Designing a minibinder against a Halomonas inclusion body protein

The target is an inclusion body protein from Halomonas, with this sequence: MERSTTPQIIDILMAVDADTIASNYLPGTPSKPTPIDETMIYLIVRQDNGAFGEGTGELKVTARTLDTLRWRETSLSANATYSAILYQYEPVGGKQNILSTPYPVVAEVKTPLPVPGDPLHPVTQTINSYFWSAQAVAEGEITYAFNFMLTDRDNIVQGYYSWDPFIQVTA

The starting minibinder has this sequence: MKKLKRKSKKGYIASLIVDDNNKILMVYLYDKNGKLADVEADEEASKILDAIVLKFQNEGPENFEEEEQ

The two are predicted to dock like this:
């Protein structure tokens, strides 16, 4: 499918199986996060932006130079029993300087939310959103890690974890 | 830790929280009315933010104003 010549925004959702991770892996530290198995991670993009492995930990995202990539995270425990928090991007392999350095952003988002008993008539609320943003600045292929922390409902750290999927950037 | 800002030509103000080594710890974009912009849904705002942050990453804090905390 041929993409527009206008730079695009590519949203990447990283969902993690926090319950299994917290149960099965040692907690690590922020500077030395514990590597986890690819089955703990689900990377999701729009169908036009995945080369291979969408919905798995082995996703290869496709982008063009000047595209913006944005990462956000959630846990499969409603992001509440355990919350996942992205805290560090690391280039792991491949060509260097393919992306600008990812940086964290807080934005306000207007979100329609359901009203109890009346889900067809939602009410818009303003909520804060977190994501990490970077620009594709050169062609190439990289392996990267987006390290994340897990906390419980009382904001007690469960651990720090690492997984390294892929990005391909074309002209 | 310090707070840096830069205004765009269209009146947006980017606010960057950085550590002592100028590593970006958090970024906010405010519209001309002083409200936090919806950079997620507003592509113009998103591109303005990207450009300001890229300028900081390439040139450092020279063209940014430091805010009192």
């Amino acid at each position: 499918m041929e993409r527009s010549t206008t730079p695009q925004i590519i949203d990447i959702l990283m969902a993690v199986d926090a319950d299994t991770i917290a149960s099965n892996y040692l907690p690590g530290t922020p500077s030395k996060p514990t590597p986890i198995d690819e089955t703990m991670i689900y990377l999701i993009v729009r169908q036009d932006n995945g080369a291979f492995g969408e919905g798995t930990g082995e996703l290869k995202v496709t982008a063009r130079t000047l595209d913006t990539l944005r990462w956000r995270e959630t846990s499969l425990s409603a992001n509440a029993t355990y919350s996942a928090i992205l805290y560090q991007y690391e280039p792991v392999g491949g060509k260097q300087n393919i992306l600008s350095t990812p940086y964290p952003v807080v934005a306000e988002v207007k979100t329609p939310l359901p009203v109890p008993g009346d889900p067809l008539h939602p009410v818009t609320q303003t909520i804060n959103s977190y994501f990490w943003s970077a620009q594709a600045v050169a062609e190439g292929e990289i392996t990267y890690a987006f390290n994340f922390m897990l906390t419980d409902r009382d904001n007690i750290v469960q651990g720090y974890y690492s997984w390294d999927p892929f990005i391909q950037v074309t002209a | 830790m310090k707070k840096l800002k830069r205004k765009s030509k269209k009146g947006y103000i980017a606010s960057l929280i950085v550590d002592d080594n100028n590593k970006i710890l958090m970024v906010y974009l405010y519209d001309k009315n002083g409200k936090l912009a919806d950079v997620e849904a507003d592509e113009e705002a998103s591109k303005i933010l990207d450009a300001i942050v890229l300028k900081f990453q390439n040139e450092g804090p020279e063209n940014f104003e430091e805010e009192e905390q």

Nothing here is measured: every structure and every outcome is a computed prediction.

Q: How does a binder with leucine in place of Glu43 and glutamate in place of Asp50 look for binding?

A: Unremarkable, with predicted binding about level with the parent, meaning the best design so far. Both edits lie on the binder's helix. Leu43 grazes target Ile9, where Glu43 had no lasting contact. The longer Glu50 keeps aspartate's hydrogen bond to target Thr68 but gives up contacts with target Tyr103 and Gln135. The starting design remains the parent.

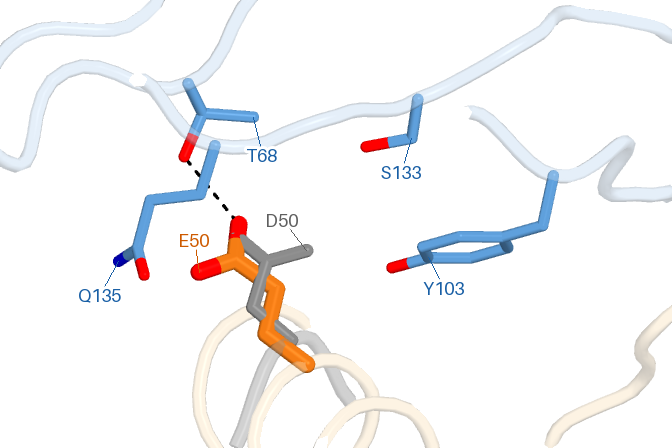
Glutamate in place of Asp50, with the old side chain gray, the new one orange, and target Thr68, Tyr103, Ser133 and Gln135 blue. Dashes in these pictures mark polar contacts in a single prediction; some don't hold up in repeat predictions, and the text doesn't count them.

Q: Would alanine in place of Ile24 and leucine in place of Val27 hurt the binder's grip on the target?

A: Yes, predicted binding weakens sharply. In the parent, both residues rest against target Tyr103, and Val27, on the binder's third strand, forms backbone hydrogen bonds with target Pro104 and Val106. The candidate has no reliable bound position. Reshaping these side chains may upset the strand pairing, though neither edit can be singled out.

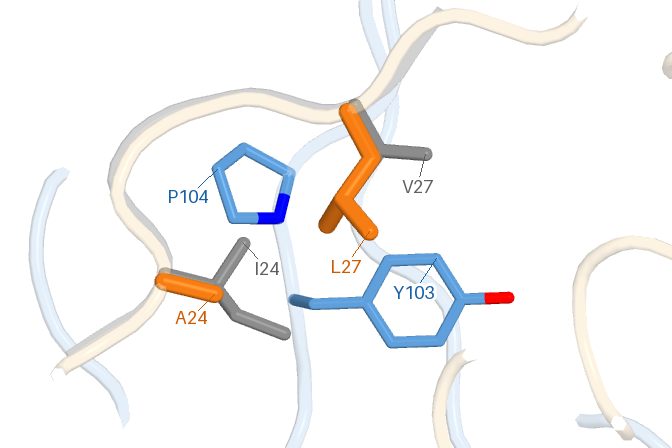
Leucine in place of Val27 and alanine in place of Ile24, beside target Tyr103 and Pro104.

Q: Would arginine in place of Lys47 and methionine in place of Leu49 leave the binder binding any differently from the parent?

A: Yes, it is predicted to bind more strongly. On the helix, Lys47 only brushed target Thr6, whereas Arg47 lies against target Pro7 and hydrogen-bonds to its backbone. Met49 keeps leucine's contact with target Val105 and adds target Tyr103. Binder Asp50 also gains a hydrogen bond to target Ser133. Arginine's broad donor group and methionine's flexible reach could each contribute. Both edits are carried forward.

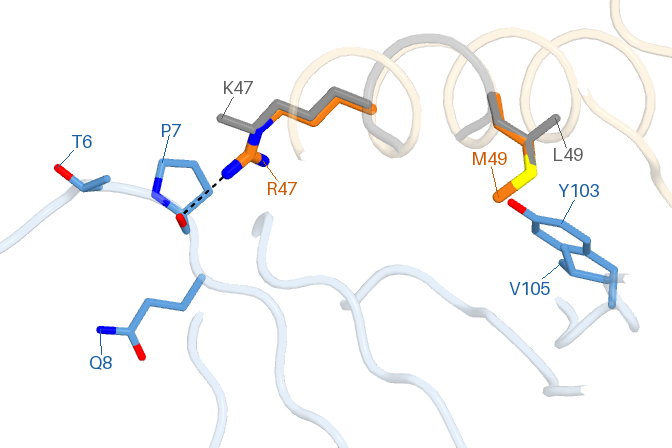
Arginine in place of Lys47 and methionine in place of Leu49, with target Thr6, Pro7, Tyr103 and Val105.

Q: Do arginine in place of Ser46 and glutamate in place of Asp50, both on the binder's helix, damage binding?

A: They don't; modelled binding is stable. Arg46 settles against target Ile9, which serine only skimmed. Glu50 holds target Thr68 but loses the hydrogen bonds to target Tyr103 and Ser133, and other binder residues lose theirs to target Arg70 and Pro7. Gains and losses may cancel, and the parent stays.

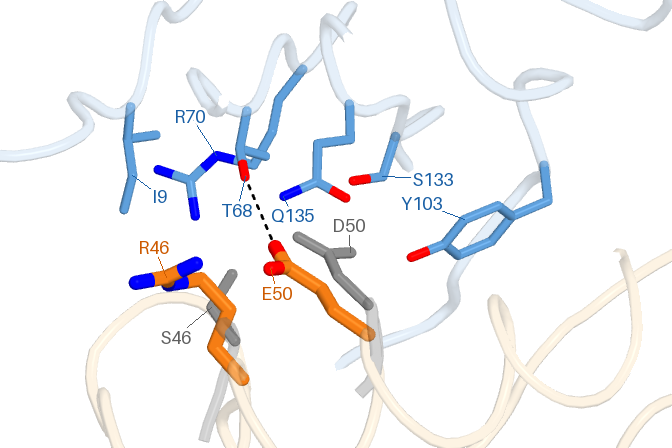
Glutamate in place of Asp50 and arginine in place of Ser46, near target Ile9, Thr68, Tyr103 and Ser133.

Q: Plainly, do asparagine in place of Asp38 and alanine in place of Ser46 help or harm the binder?

A: Neither, really, in the prediction. Loop position 38 makes only glancing contact with target Glu108 and Val109 before and after, as does position 46 with target Ile9 and Arg70. The lost charge and hydroxyl apparently contribute little. Neither edit is kept.

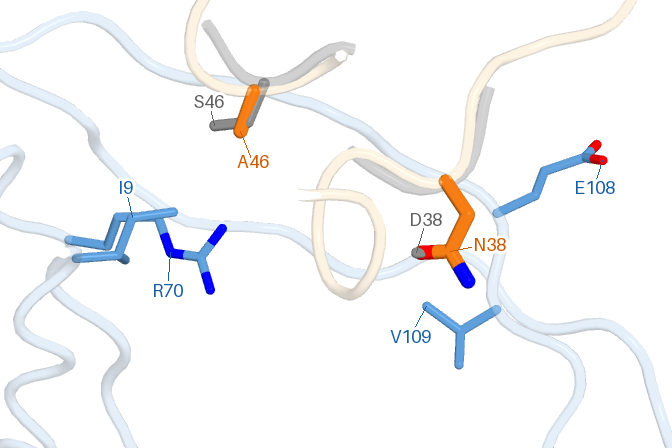
Asparagine in place of Asp38 and alanine in place of Ser46, with target Ile9, Arg70, Glu108 and Val109.

Q: In which direction do leucine in place of Ile24 and tyrosine in place of Val27 push the binder's affinity?

A: Steeply downward, as computed. The parent's contacts with target Tyr103, Pro104 and Val106 give way to a complex too uncertain to read. As with leucine at 27 earlier, a larger residue replaces a compact, strand-favoring valine and may crowd the pairing. But position 24 changes in both candidates too, so the cause stays open.

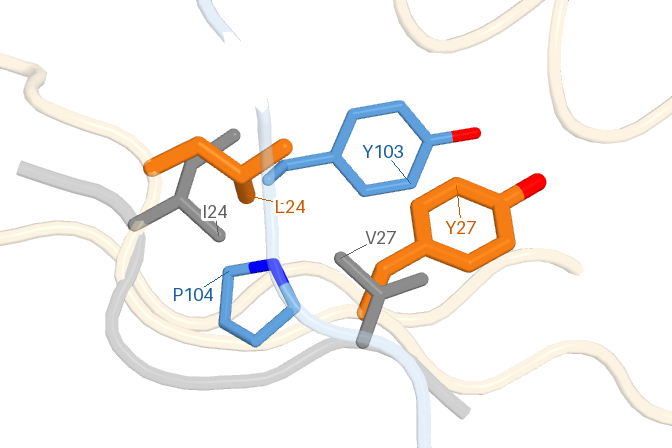
Tyrosine in place of Val27 and leucine in place of Ile24, beside target Tyr103 and Pro104.

Q: How does a binder with tyrosine in place of Val39 and asparagine in place of Gln57 look?

A: Very poor; predicted binding deteriorates greatly. In the parent's loop, Val39 leans on target Phe131 and its backbone hydrogen-bonds to target Arg70. On the helix, Gln57 bonds to the backbone of target Thr101. The candidate cannot be placed with confidence. Tyrosine may be too bulky, asparagine too short, or both.

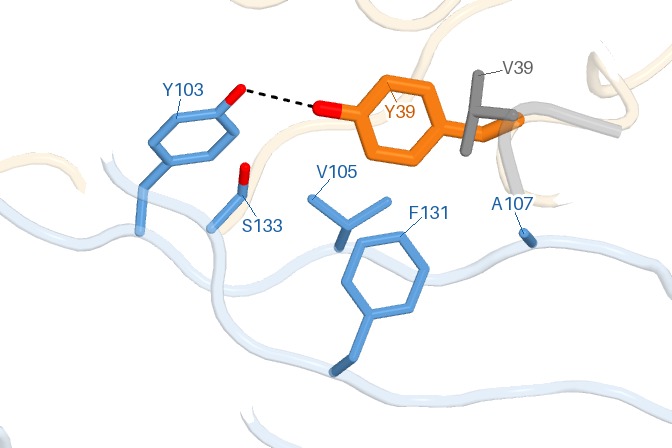
Tyrosine in place of Val39, with target Val105, Ala107 and Phe131.

Q: Would serine in place of Asp38 and glutamine in place of Glu40 hurt the binder's grip?

A: No, binding is expected to hold steady. Ser38 stays at the fringe, near target Glu108. Gln40 loses glutamate's salt bridge to target Arg72 and its contact with target Val109, yet keeps the hydrogen bonds to target Arg70 and Ser129 and the packing against target Phe131. This suggests the charge is dispensable while those contacts survive. The parent is unchanged.

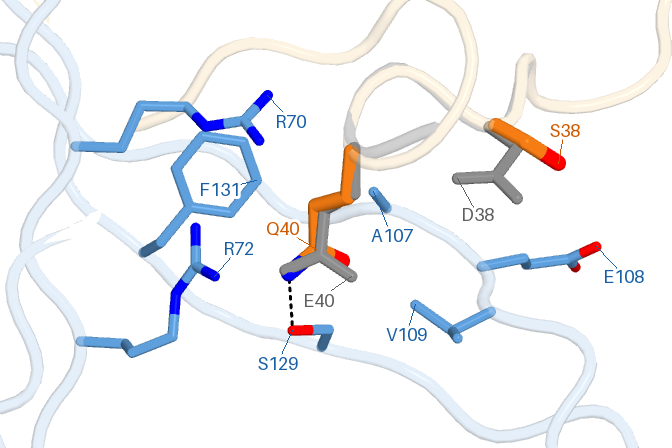
Glutamine in place of Glu40 and serine in place of Asp38, near target Arg70, Arg72, Glu108, Ser129 and Phe131.

Q: With phenylalanine in place of Val27 and lysine in place of Asp38, would the binder bind any differently?

A: Yes, more weakly by prediction. No dependable bound arrangement emerges. A large ring at 27, where valine met target Tyr103, fits the idea of crowding at the paired strands. However, lysine also reverses the charge at 38, near target Glu108, and could share the blame.

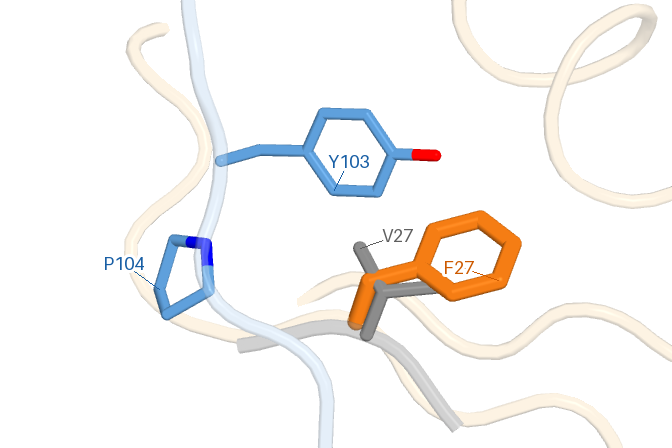
Phenylalanine in place of Val27, beside target Tyr103 and Pro104.

Q: Does giving the binder aspartate in place of Tyr28 and leucine in place of Val39 damage binding?

A: It does; modelled binding suffers. Tyr28 lay against target Val106, which the short, charged aspartate hardly reaches. Leu39 keeps valine's contacts and adds target Ala107, but binder Leu36 loses its own contact there, and binder Glu40 loses its backbone bond to target Arg70. Lost nonpolar cover and a shifted loop are both plausible causes.

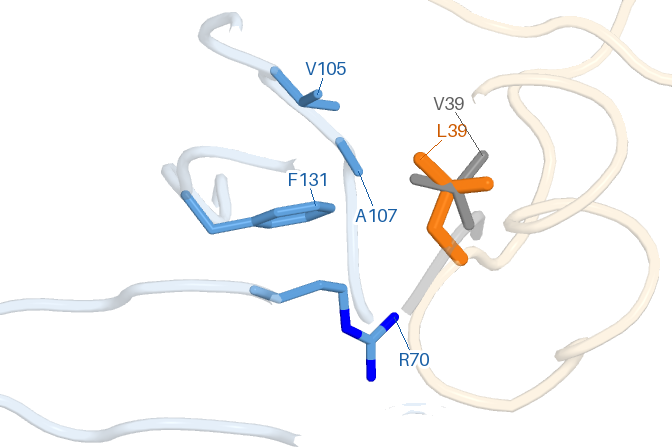
Leucine in place of Val39, with target Arg70, Val105, Ala107 and Phe131.

Q: Put simply, do proline in place of Ala37 and phenylalanine in place of Leu54 help or harm the binder?

A: They harm its predicted binding. Phe54 presses against target Ser100 and Val137, where leucine made only faint contact with the target. Pro37, like alanine, just skims target Ala107 and Glu108. Nearby, binder Leu36 loses target Ala107, while target Val109 trades binder Glu40 for Asp38. Proline's rigid backbone may disturb the loop, though the contacts do not settle the matter.

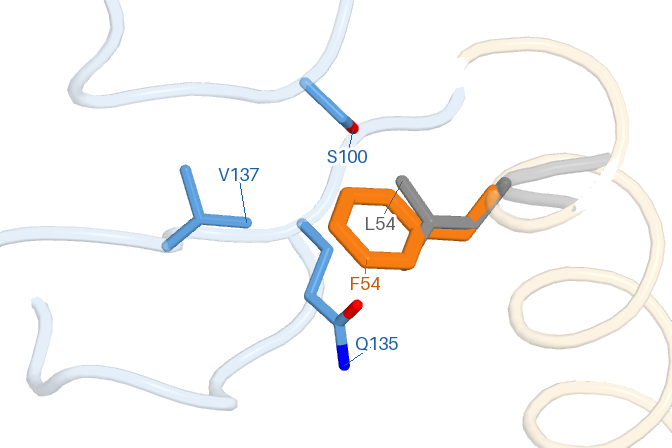
Phenylalanine in place of Leu54, near target Ser100, Gln135 and Val137.

Q: Which way do isoleucine in place of Tyr28 and lysine in place of Asp38 push the binder's affinity?

A: Far downward, in the prediction. The parent's Tyr28 covers target Val106 and its Asp38 sits lightly by target Glu108 and Val109, but the candidate finds no convincing placement. Both candidates that replace Tyr28 fare badly, as do both with Lys38, so either edit could be responsible.

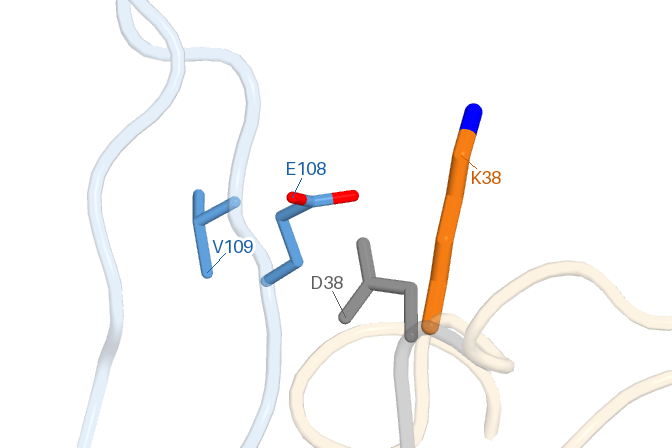
Lysine in place of Asp38, beside target Glu108 and Val109.

Q: How do phenylalanine in place of Ser46 and leucine in place of Lys55, on the binder's helix, look for binding?

A: Promising: predicted binding improves. Where serine scarcely met the target, Phe46 nestles among target Ile9, Thr68, Arg70, Phe131 and Ser133. Position 55 has no lasting target contact with either residue. The ring probably fills underused space, although its effect is not isolated from that of Leu55. Binder Asp50 loses its hydrogen bonds to target Thr68 and Ser133. Both edits join the parent.

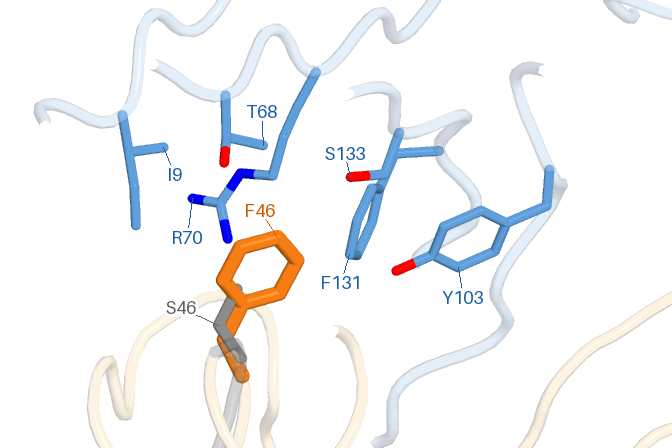
Phenylalanine in place of Ser46, among target Ile9, Thr68, Arg70, Phe131 and Ser133.

Q: Would alanine in place of Val39 and histidine in place of Phe46 loosen the binder's grip?

A: No, computed binding holds steady. Ala39 gives up valine's backbone bond to target Arg70 and most of its contact with target Phe131. His46 keeps most of phenylalanine's packing and adds hydrogen bonds to target Arg70 and Ser133, while binder Asp50 regains its bonds to target Thr68 and Ser133. A polar ring seems acceptable here, but the parent stays.

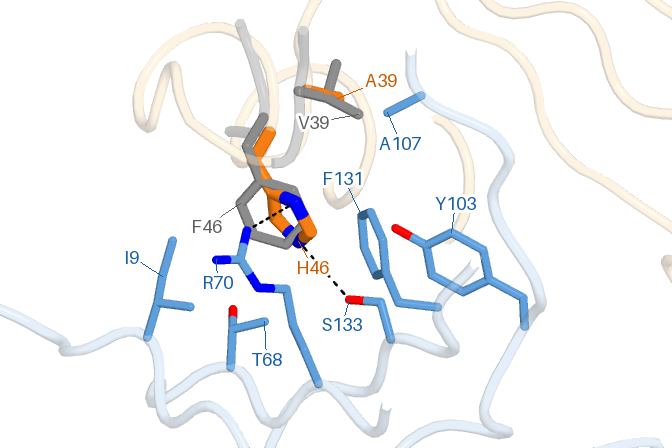
Histidine in place of Phe46 and alanine in place of Val39, with target Ile9, Thr68, Arg70, Phe131 and Ser133.

Q: Would alanine in place of Glu40 and methionine in place of Phe46 make the binder bind any differently?

A: Yes, far more weakly as modelled, and with no trustworthy complex to inspect. Alanine cannot supply the side chain that reached target Arg72, Ser129 and Phe131, a role glutamine partly filled. Methionine swaps the well-packed ring for a flexible chain. Either loss might matter.

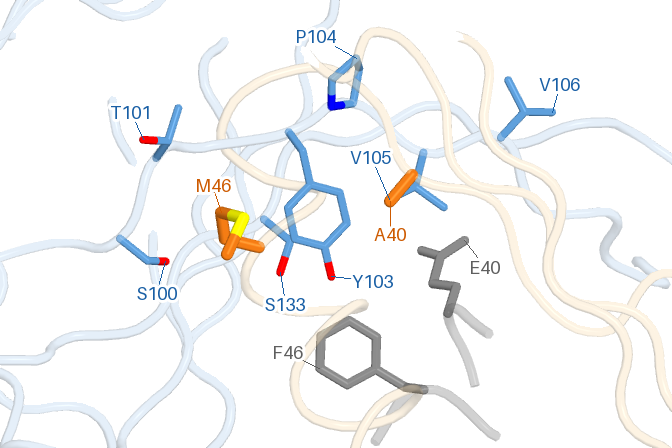
Methionine in place of Phe46 and alanine in place of Glu40, laid onto the parent's pose, with target Tyr103, Val105 and Ser133.

Q: Do alanine in place of Val39 and glutamate in place of Asp50 damage the binder's hold?

A: They don't; predicted binding improves. Ala39 again has only slight contact with target Arg70, Ala107 and Phe131. Glu50 exchanges aspartate's hydrogen bond to target Tyr103 for hydrogen bonds and packing with target Thr68 and Gln135. Earlier candidates with Glu50 lacked Phe46 and showed no gain, so the extra reach may pay only in this setting. Ala39 could also contribute, and both edits are carried forward.

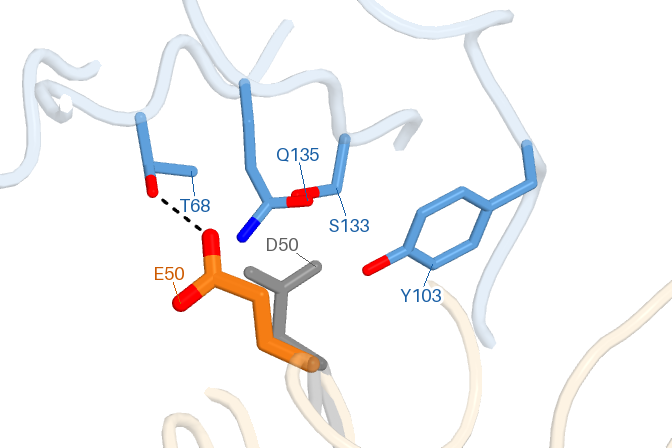
Glutamate in place of Asp50, with target Thr68, Tyr103, Ser133 and Gln135.

Q: In plain terms, do valine in place of Ile13 and tyrosine in place of Asn63 help or harm the binder?

A: Neither, really; expected binding is about the same. Position 13 is on the binder's second strand and 63 is in a loop, and neither engages the target steadily before or after. The edits are left behind.

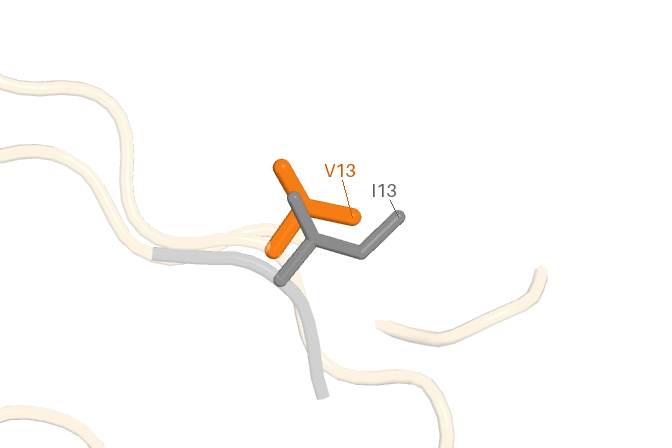
Valine in place of Ile13, with no target residue near enough to draw.

Q: In which direction do phenylalanine in place of Arg6 and threonine in place of Ile48 push the binder's affinity?

A: Nowhere much; the prediction stays put. Neither position 6, on the first strand, nor 48, on the helix, has a lasting target contact in either form. Binder Glu43 loses its packing against target Ile9 at no apparent cost. The parent stands.

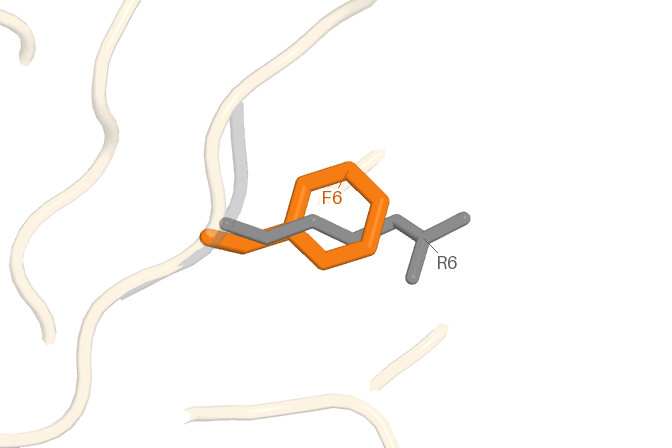
Phenylalanine in place of Arg6, with no target residue close enough to show.

The best design overall carries Ala39, Phe46, Arg47, Met49, Glu50 and Leu55. It is predicted to bind far better than the start, with a confidently modelled interface, and its sequence is: MKKLKRKSKKGYIASLIVDDNNKILMVYLYDKNGKLADAEADEEAFRIMEAIVLLFQNEGPENFEEEEQ

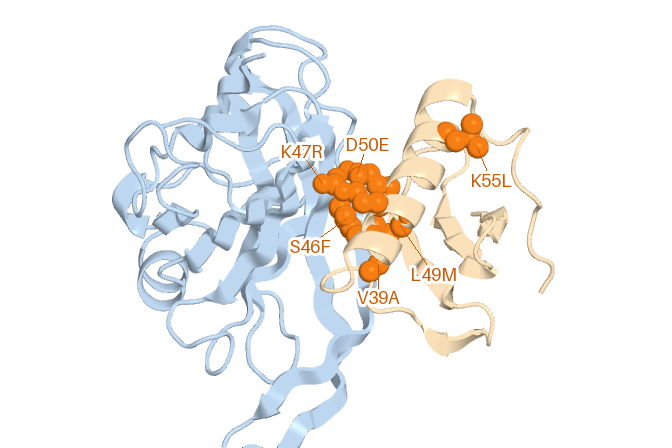
The whole final complex, with the target pale blue, the binder pale orange, and side chains that differ from the start as orange spheres.

What, then, does this target want? The predictions favor a binder strand paired with the backbone of target Pro104 and Val106, with compact Val27 flanked by hydrophobic Ile24 and Met26 and aromatic Tyr28. In the binder's loop, they favor glutamate or glutamine at 40, reaching target Ser129 and Phe131, and a small residue such as alanine or valine at 39.

Along the binder's helix, they favor a ring at 46, arginine at 47 for the backbone of target Pro7, and methionine at 49 against target Val105. Alongside Phe46 and Ala39, glutamate at 50 suits target Thr68 and Gln135. Binder Val53 and Gln57 keep their contacts with target Tyr103 and Thr101.

The predictions disfavor candidates that enlarge binder Val27, replace Ile24 or Tyr28, or carry Pro37, Lys38, Tyr39 or Ala40. Each of those edits comes paired with another, so they are grounds for caution, and none is a proven cause on its own.